Substitutions in a nanobody directed at an AB hydrolase-1 domain-containing protein

Target sequence: MLSFFVASSADGRVRVRHGYFGQIPETLRTRLSVRVAGTGPDVVLIHGLGASSRYFTPLAQELSRDHRVIVPELPGHGKNMDDGRPVSVARFAHEVSLALRTLNVKDAVILGHSMGAQVSIEIARSRPELLKHLIIAAPAVNDREDTLFRQARRLLQDFPHELNAVKAILLVDYLRCGIPWWAKSCAQMLDYPTIDYLGSVPVPVDVVCGTKDSLSPPDFGLRLVADAPNAKLSVFEDAAHGFNYSHFEQLAQLVRAAG

Starting nanobody sequence: QVQLQESGGGLVQAGGSLRLSCAASGRTDSIVLMGWFRQAPGKEREFVAAIFWDDDEKKYVDSVKGRFTISRDNSKNTVYLEMNSLKPEDTAVYYCGAFALERRGNGIYQVYKYWGQGTQVTVSS

Computed backbone of the complex, before any changes:
């Protein structure tokens, strides 16, 4: 299924119809591409900056054995078209929330990776009825004096530690995202107050960090949980930033413990 | 379990100094980080300072840099917060926190948080 319509309206929405493991039905209020697999309790997997649903494939396949796994693609990522509207974490959260409501998601475990962690925090704050548990894996850092250039450099420093399959997926996804949209999204990621907002999440939170992750190191995870009584920190040994792919079994274990 | 006992709080005039102490007991061999957090009335608990157990790396919130110093004793079971040039804005209950690492298997470690009872610091103008 290809995207076949984009339009602006007075409310500023962009409409895109997609196939998925299936298609969002025509009556949906959202225009996001969403992949769905399996049956059972709801699990939502939200990807990060420049990525797509593709690097969640091993985790989604594993969880689909006993869950309905829902993997949306953010505006301007994967096969979704950039519509020129302003980028923000709040917009991404709103668009994902609409797709989840259309799919009748309730009481889900939501897992967000990297920038997807920020999107997931925003969903949990604004629409707590959608989830019972939040997992934020390798959450995007907002407590450094980082620029777009430094973020790009940190990605290059992380890259040698990633599996070849992850490298191949991310290279294609970054090319599809393109530099202008990547830069706009990165700026919004750096501006989102992750530490301040995590304490207002009204459901249990698991923070997950990897020992080889230079983009989201364990000491950032410690700061996140320090004054968030609803949050716990887990650390994965020998895990680089893309551990949602390489350590999918350990993440599946956490999802199942939450359900 | 890790148990924490704070001491050293009190009333002090602006510009004054206080030293807080936090003694850890129980399973202290699992501690990876200890620190100080504070909560003013009607506000969220906020991070103040932390010290990592293995290399003594120290971190501070910007508002206290240059005024507060975190340290620990030779036994590594007690941490201190030296608070100098105190301001009325520093008035809060100060909590000692300890973060302890537990092995969960399958390459997973989990960090548990333990808190002291808190000690009041009041800075009068």
């Amino acid at each position: 299924m290809l995207s076949f319509f984009v339009a602006s309206s007075a409310d500023g929405r962009v409409r895109v119809r997609h196939g998925y493991f299936g298609q969002i039905p025509e009556t949906l209020r959202t225009r996001l591409s969403v992949r769905v697999a399996g049956t059972g309790p709801d699990v939502v997997l939200i990807h990060g900056l420049g990525a797509s649903s593709r690097y969640f494939t091993p985790l989604a396949q594993e969880l689909s054995r006993d869950h309905r796994v829902i993997v949306p693609e953010l505006p301007g990522h994967g096969k979704n078209m950039d519509d020129g509207r302003p980028v923000s974490v709040a917009r991404f959260a709103h668009e994902v929330s609409l797709a989840l409501r259309t799919l009748n998601v309730k009481d889900a475990v939501i897992l967000g990776h990297s920038m997807g962690a920020q999107v997931s925090i925003e969903i949990a704050r604004s629409r707590p009825e959608l989830l019972k548990h939040l997992i934020i894996a390798a959450p995007a850092v907002n407590d450094r004096e980082d620029t777009l250039f430094r973020q790009a450099r940190r990605l290059l420093q992380d890259f040698p530690h990633e599996l070849n399959a992850v490298k191949a997926i991310l290279l294609v996804d970054y090319l599809r995202c393109g530099i202008p949209w990547w830069a706009k999204s990165c700026a919004q990621m750096l501006d989102y107050p992750t530490i301040d907002y995590l304490g207002s999440v009204p459901v249990p939170v698991d923070v997950v960090c990897g020992t080889k992750d230079s983009l989201s190191p364990p000491d950032f995870g410690l700061r996140l949980v320090a004054d968030a009584p609803n949050a716990k920190l887990s650390v994965f040994e020998d895990a680089a930033h893309g551990f949602n792919y390489s350590h999918f079994e350990q993440l599946a274990q956490l999802v199942r413990a939450a359900g | 379990q890790v148990q924490l006992q704070e001491s050293g709080g009190g009333l002090v005039q602006a510009g004054g100094s206080l030293r807080l102490s936090c003694a850890a007991s129980g399973r202290t061999d699992s501690i990876v980080l200890m620190g100080w957090f504070r909560q003013a009335p009607g506000k969220e608990r906020e991070f103040v300072a932390a010290i990592f157990w293995d290399d003594d790396e120290k971190k501070y919130v910007d508002s206290v840099k240059g005024r507060f110093t975190i340290s620990r004793d030779n036994s590594k079971n007690t941490v201190y917060l030296e608070m100098n040039s105190l301001k009325p804005e520093d008035t809060a209950v100060y909590y000692c926190g300890a973060f302890a690492l537990e092995r969960r298997g399958n390459g997973i470690y989990q960090v548990y948080k333990y808190w002291g009872q808190g000690t009041q610091v009041t800075v009068s103008s």

The site comprised a helical face of the target (D219, L222, R223, V225, A226), a loop, a strand (K232 to F236) followed by E237, and a helix bearing Q250 and Q253. The nanobody's CDR3 paired with the strand through its backbone, while hydrophobic side chains covered L222 and A226. Numbering is sequential along each chain, and every residue named above 125 is the target's.

All structures and binding changes described here were computed, not observed. Each candidate was built on, and compared with, the best design so far, called the incumbent.

The first candidate combined G107Y and K113S in CDR3. G107 had paired with the backbone of target E237, and K113 had hydrogen-bonded to the backbone of V225 and A228. The candidate was predicted to bind far more weakly. It could not be placed reliably; tyrosine may have crowded the loop, or serine fallen short of lysine's partners.

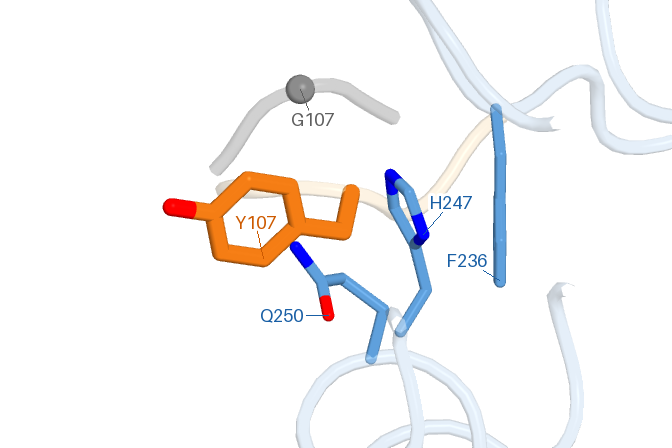
G107Y, overlaid on the earlier pose near target F236, H247 and Q250, with the old side chain gray, the new orange and the target blue. The close-ups each come from a single predicted structure, whose polar contacts are dashed; the discussion ignores those that don't recur across predictions.

Next came F52L in CDR2, with F99H and V111I in CDR3. All three original residues lay against target L222, F99 also covering V225 and A226, and V111 meeting L233. The set was predicted to diminish binding greatly. No dependable pose emerged, perhaps because the hydrophobic cluster had been reshaped and made more polar.

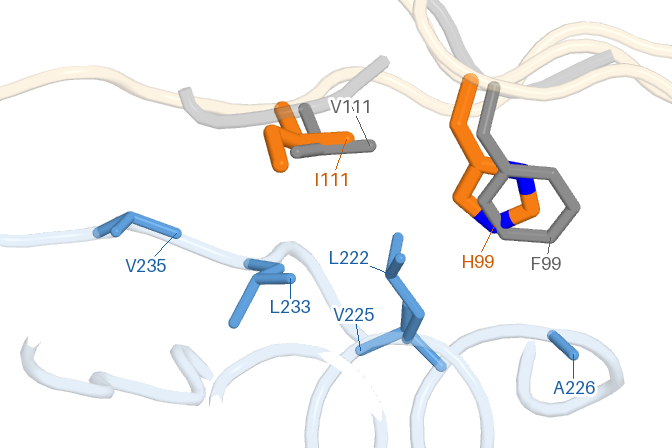
V111I and F99H with target L222, V225, A226, L233 and V235.

F52Y, N106L and K113N altered the contact with target L222, a hydrogen bond to Q253 and lysine's backbone bonds, respectively. Much weaker binding was predicted, with an uncertain pose. Leucine's side chain cannot hydrogen-bond and asparagine lacks lysine's reach, so either could have contributed.

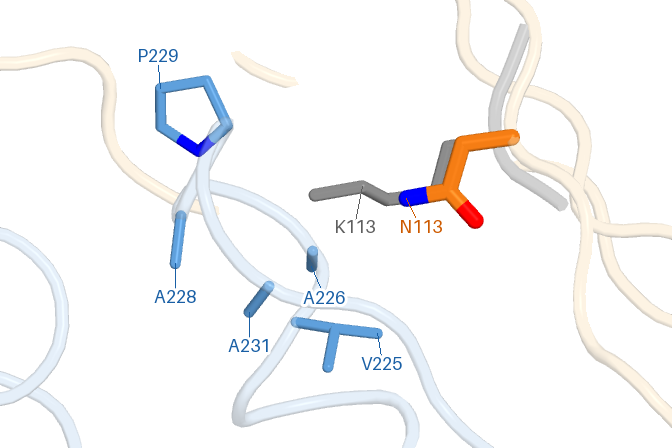
K113N, overlaid on the earlier pose near target V225, A226, A228, P229 and A231.

Q110S changed a CDR3 residue that only grazed target K232, L233 and S234. It was predicted to diminish binding, and the pose was unresolved. Such light contacts did not explain the loss.

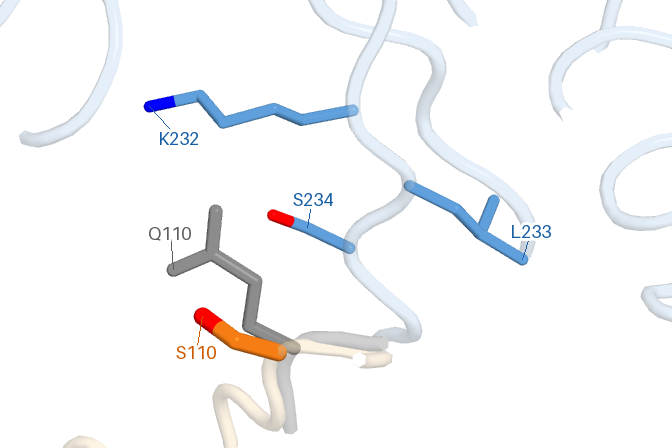
Q110S beside target K232, L233 and S234.

F99Y, G107A and Y109F affected the phenylalanine on the target helix and the residues paired with the backbone of E237 and V235. This candidate was predicted to bind more weakly. Without a trustworthy pose, a buried hydroxyl at 99 or lost flexibility at 107 remained only possibilities.

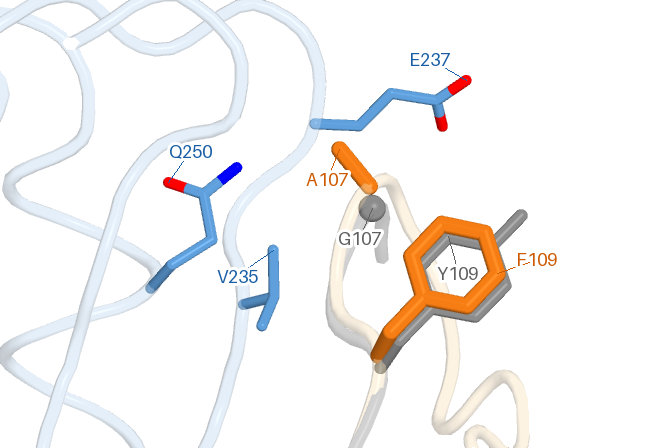
Y109F and G107A with target V235, E237 and Q250.

G107A was then paired with Y109E, again at the residues bonded to target E237 and V235. The pair was predicted to diminish binding sharply, leaving no credible pose. Every candidate replacing G107 had lost ground, suggesting a need for glycine, although none changed it alone.

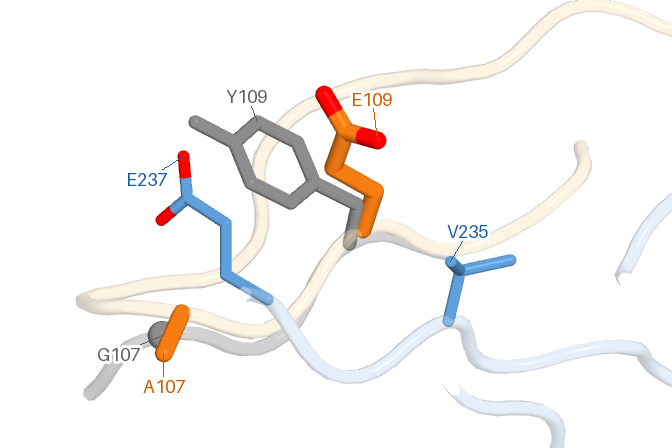
Y109E and G107A with target V235 and E237.

D55N and E57S replaced CDR2 acids that had no lasting contact with the target. The candidate was predicted to bind more tightly and became the incumbent. Neither new residue formed a steady contact, but removing negative charge may have eased repulsion from target D219.

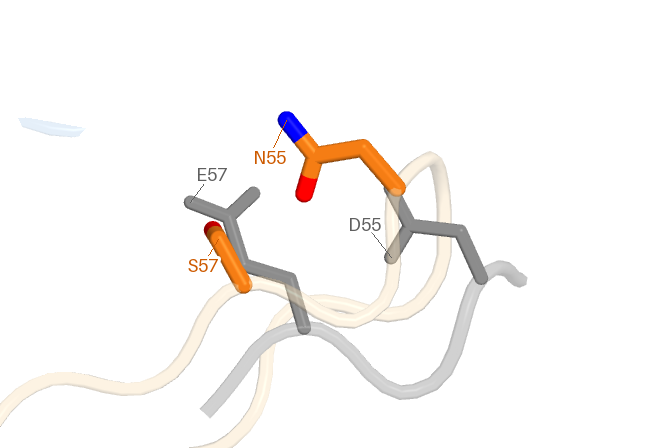
D55N and E57S, with no target residue near enough to draw.

K59T, I108F and Y109D followed. In the incumbent, K59 formed a salt bridge with target D143, I108 rested on F236 and Q250, and Y109 lay against E237 while bonding to V235. Predicted binding was essentially unchanged, and the incumbent stayed. T59 only brushed R223, F108 additionally reached Q253, D109 kept the backbone bond, and nanobody L101 met V235. Added packing may have offset the lost salt bridge.

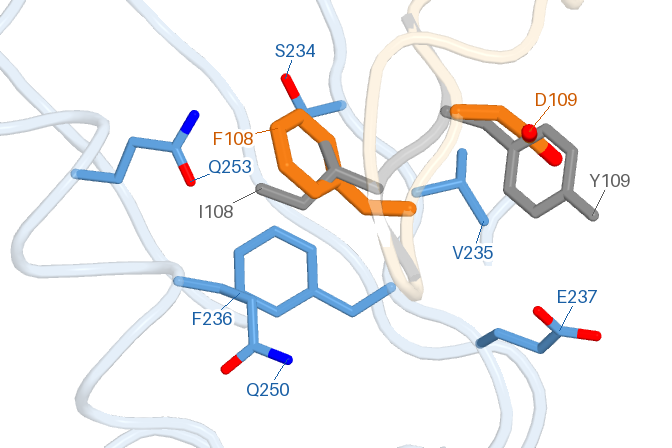
I108F and Y109D with target S234 to E237, Q250 and Q253.

Y109L alone replaced the tyrosine that contacted target V235 and E237. It was predicted to leave binding about the same and was not adopted. Leucine preserved the backbone bond and lay against both residues, implying that the aromatic ring was dispensable.

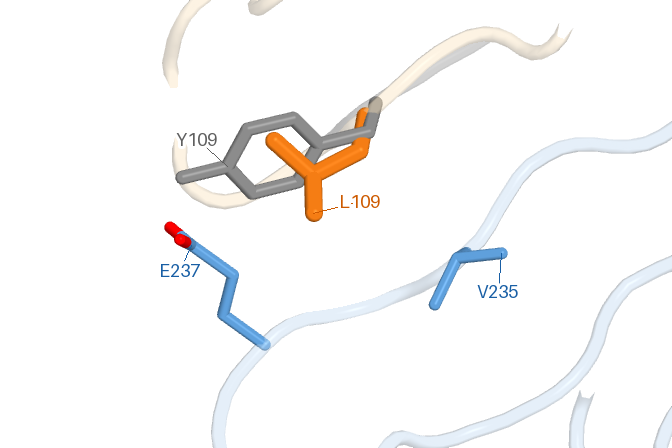
Y109L beside target V235 and E237.

L33M changed a CDR1 leucine that now scarcely reached target L222. It was predicted to boost binding greatly and was carried forward. Methionine packed against L222, its longer, flexible chain probably filling space that leucine left open. Nanobody F47 and K59 also gained hydrogen bonds to target D227 and D143, although D54 came close to the like-charged D219.

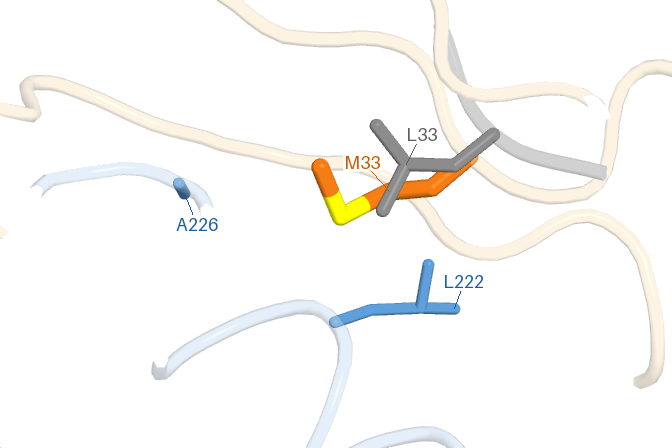
L33M beside target L222 and A226.

V32Y in CDR1 was combined with Y109I and K113M. V32 had rested on target L222, Y109 had contacted V235 and E237, and K113 had bonded to the backbone of V225, A228 and A231. This candidate was predicted to bind far more weakly. I109 kept its backbone bond, but Y32 only skimmed L222, and M113 lay on V225 and A226 without hydrogen bonds. M33 and F47 lost their contacts, while nanobody E44 approached target D196 and D227. Tyrosine's bulk or the missing bonds may have shifted the nanobody.

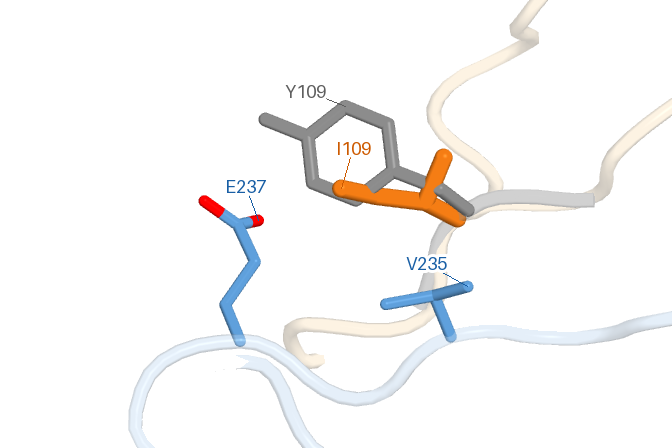
Y109I beside target V235 and E237.

D54E, L101V and Y109R altered the acid near target D219, a marginal contact with V235 and the tyrosine against E237. No appreciable change in binding was predicted, so the incumbent remained. E54 still faced D219, V101 lost touch, and R109 formed a salt bridge with E237, perhaps too exposed to add much.

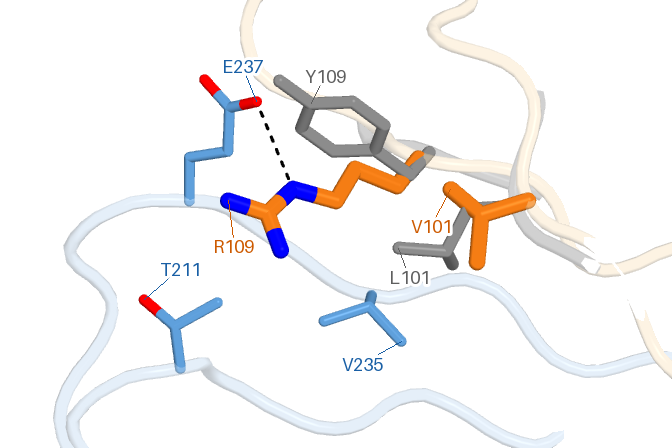
Y109R and L101V with target T211, V235 and E237.

V32A, Y109L and K113R revisited the residues on target L222, on V235 and E237, and at the backbone of V225, A228 and A231. Together they were predicted to boost binding, and all were retained. A32 hardly touched L222, L109 preserved tyrosine's contacts, and R113 kept the hydrogen bonds while resting on P229. Nanobody K59 and L101 settled against R223 and V235. Since Y109L had been neutral earlier, the smaller alanine or arginine's broad hydrogen-bonding group may have mattered more.

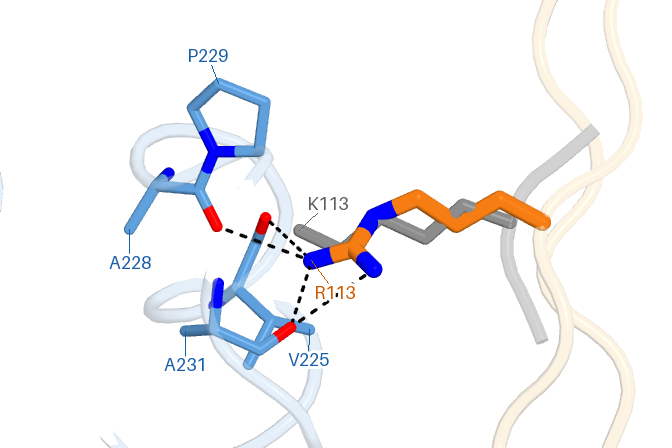
K113R with target V225, A228, P229 and A231.

S57R and L101I replaced a serine grazing target D219 and the leucine against V235. The candidate was predicted to bind more weakly and was set aside. R57 formed a salt bridge with D219, but I101 lost V235. The lost packing or the cost of ordering arginine may have outweighed the bridge.

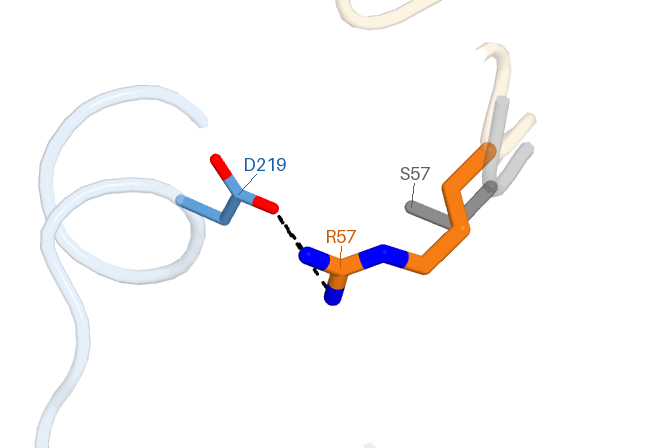
S57R beside target D219.

The best design carried V32A, L33M, D55N, E57S, Y109L and K113R. It had a confidently modelled interface and was predicted to bind far more tightly than the starting nanobody.

Final nanobody sequence: QVQLQESGGGLVQAGGSLRLSCAASGRTDSIAMMGWFRQAPGKEREFVAAIFWDNDSKKYVDSVKGRFTISRDNSKNTVYLEMNSLKPEDTAVYYCGAFALERRGNGILQVYRYWGQGTQVTVSS

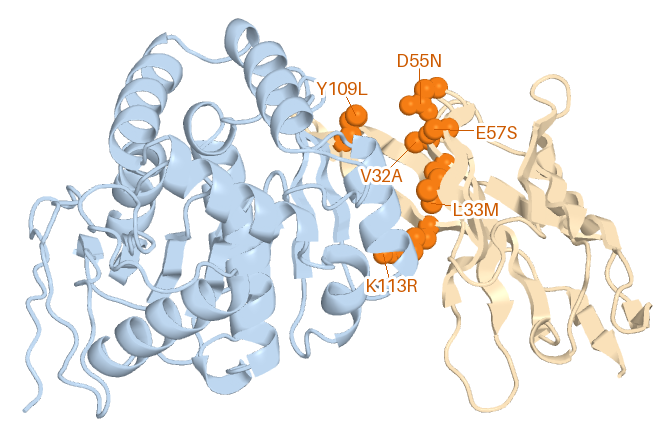
The final complex, target pale blue and nanobody pale orange, with substituted side chains as orange spheres.

The predictions favored hydrophobic cover for target L222, V225 and A226, supplied by nanobody F37, F52, F99, V111 and M33, whose introduction was the only isolated gain. They favored keeping the backbone pairing of G107, L109 and V111 with target E237, V235 and L233, along with Q110, which finally bonded to L233 and S234, and a hydrophobic residue at 108 against F236. Position 109 tolerated varied side chains, whereas 113 appeared to need a long, basic hydrogen-bond donor, and neutral polar residues suited 55 and 57 near target D219. Added salt bridges brought no evident benefit. Replacing G107, enlarging 32, making 99 more polar and removing the charge at 113 appeared best avoided, although each was tested only in combination.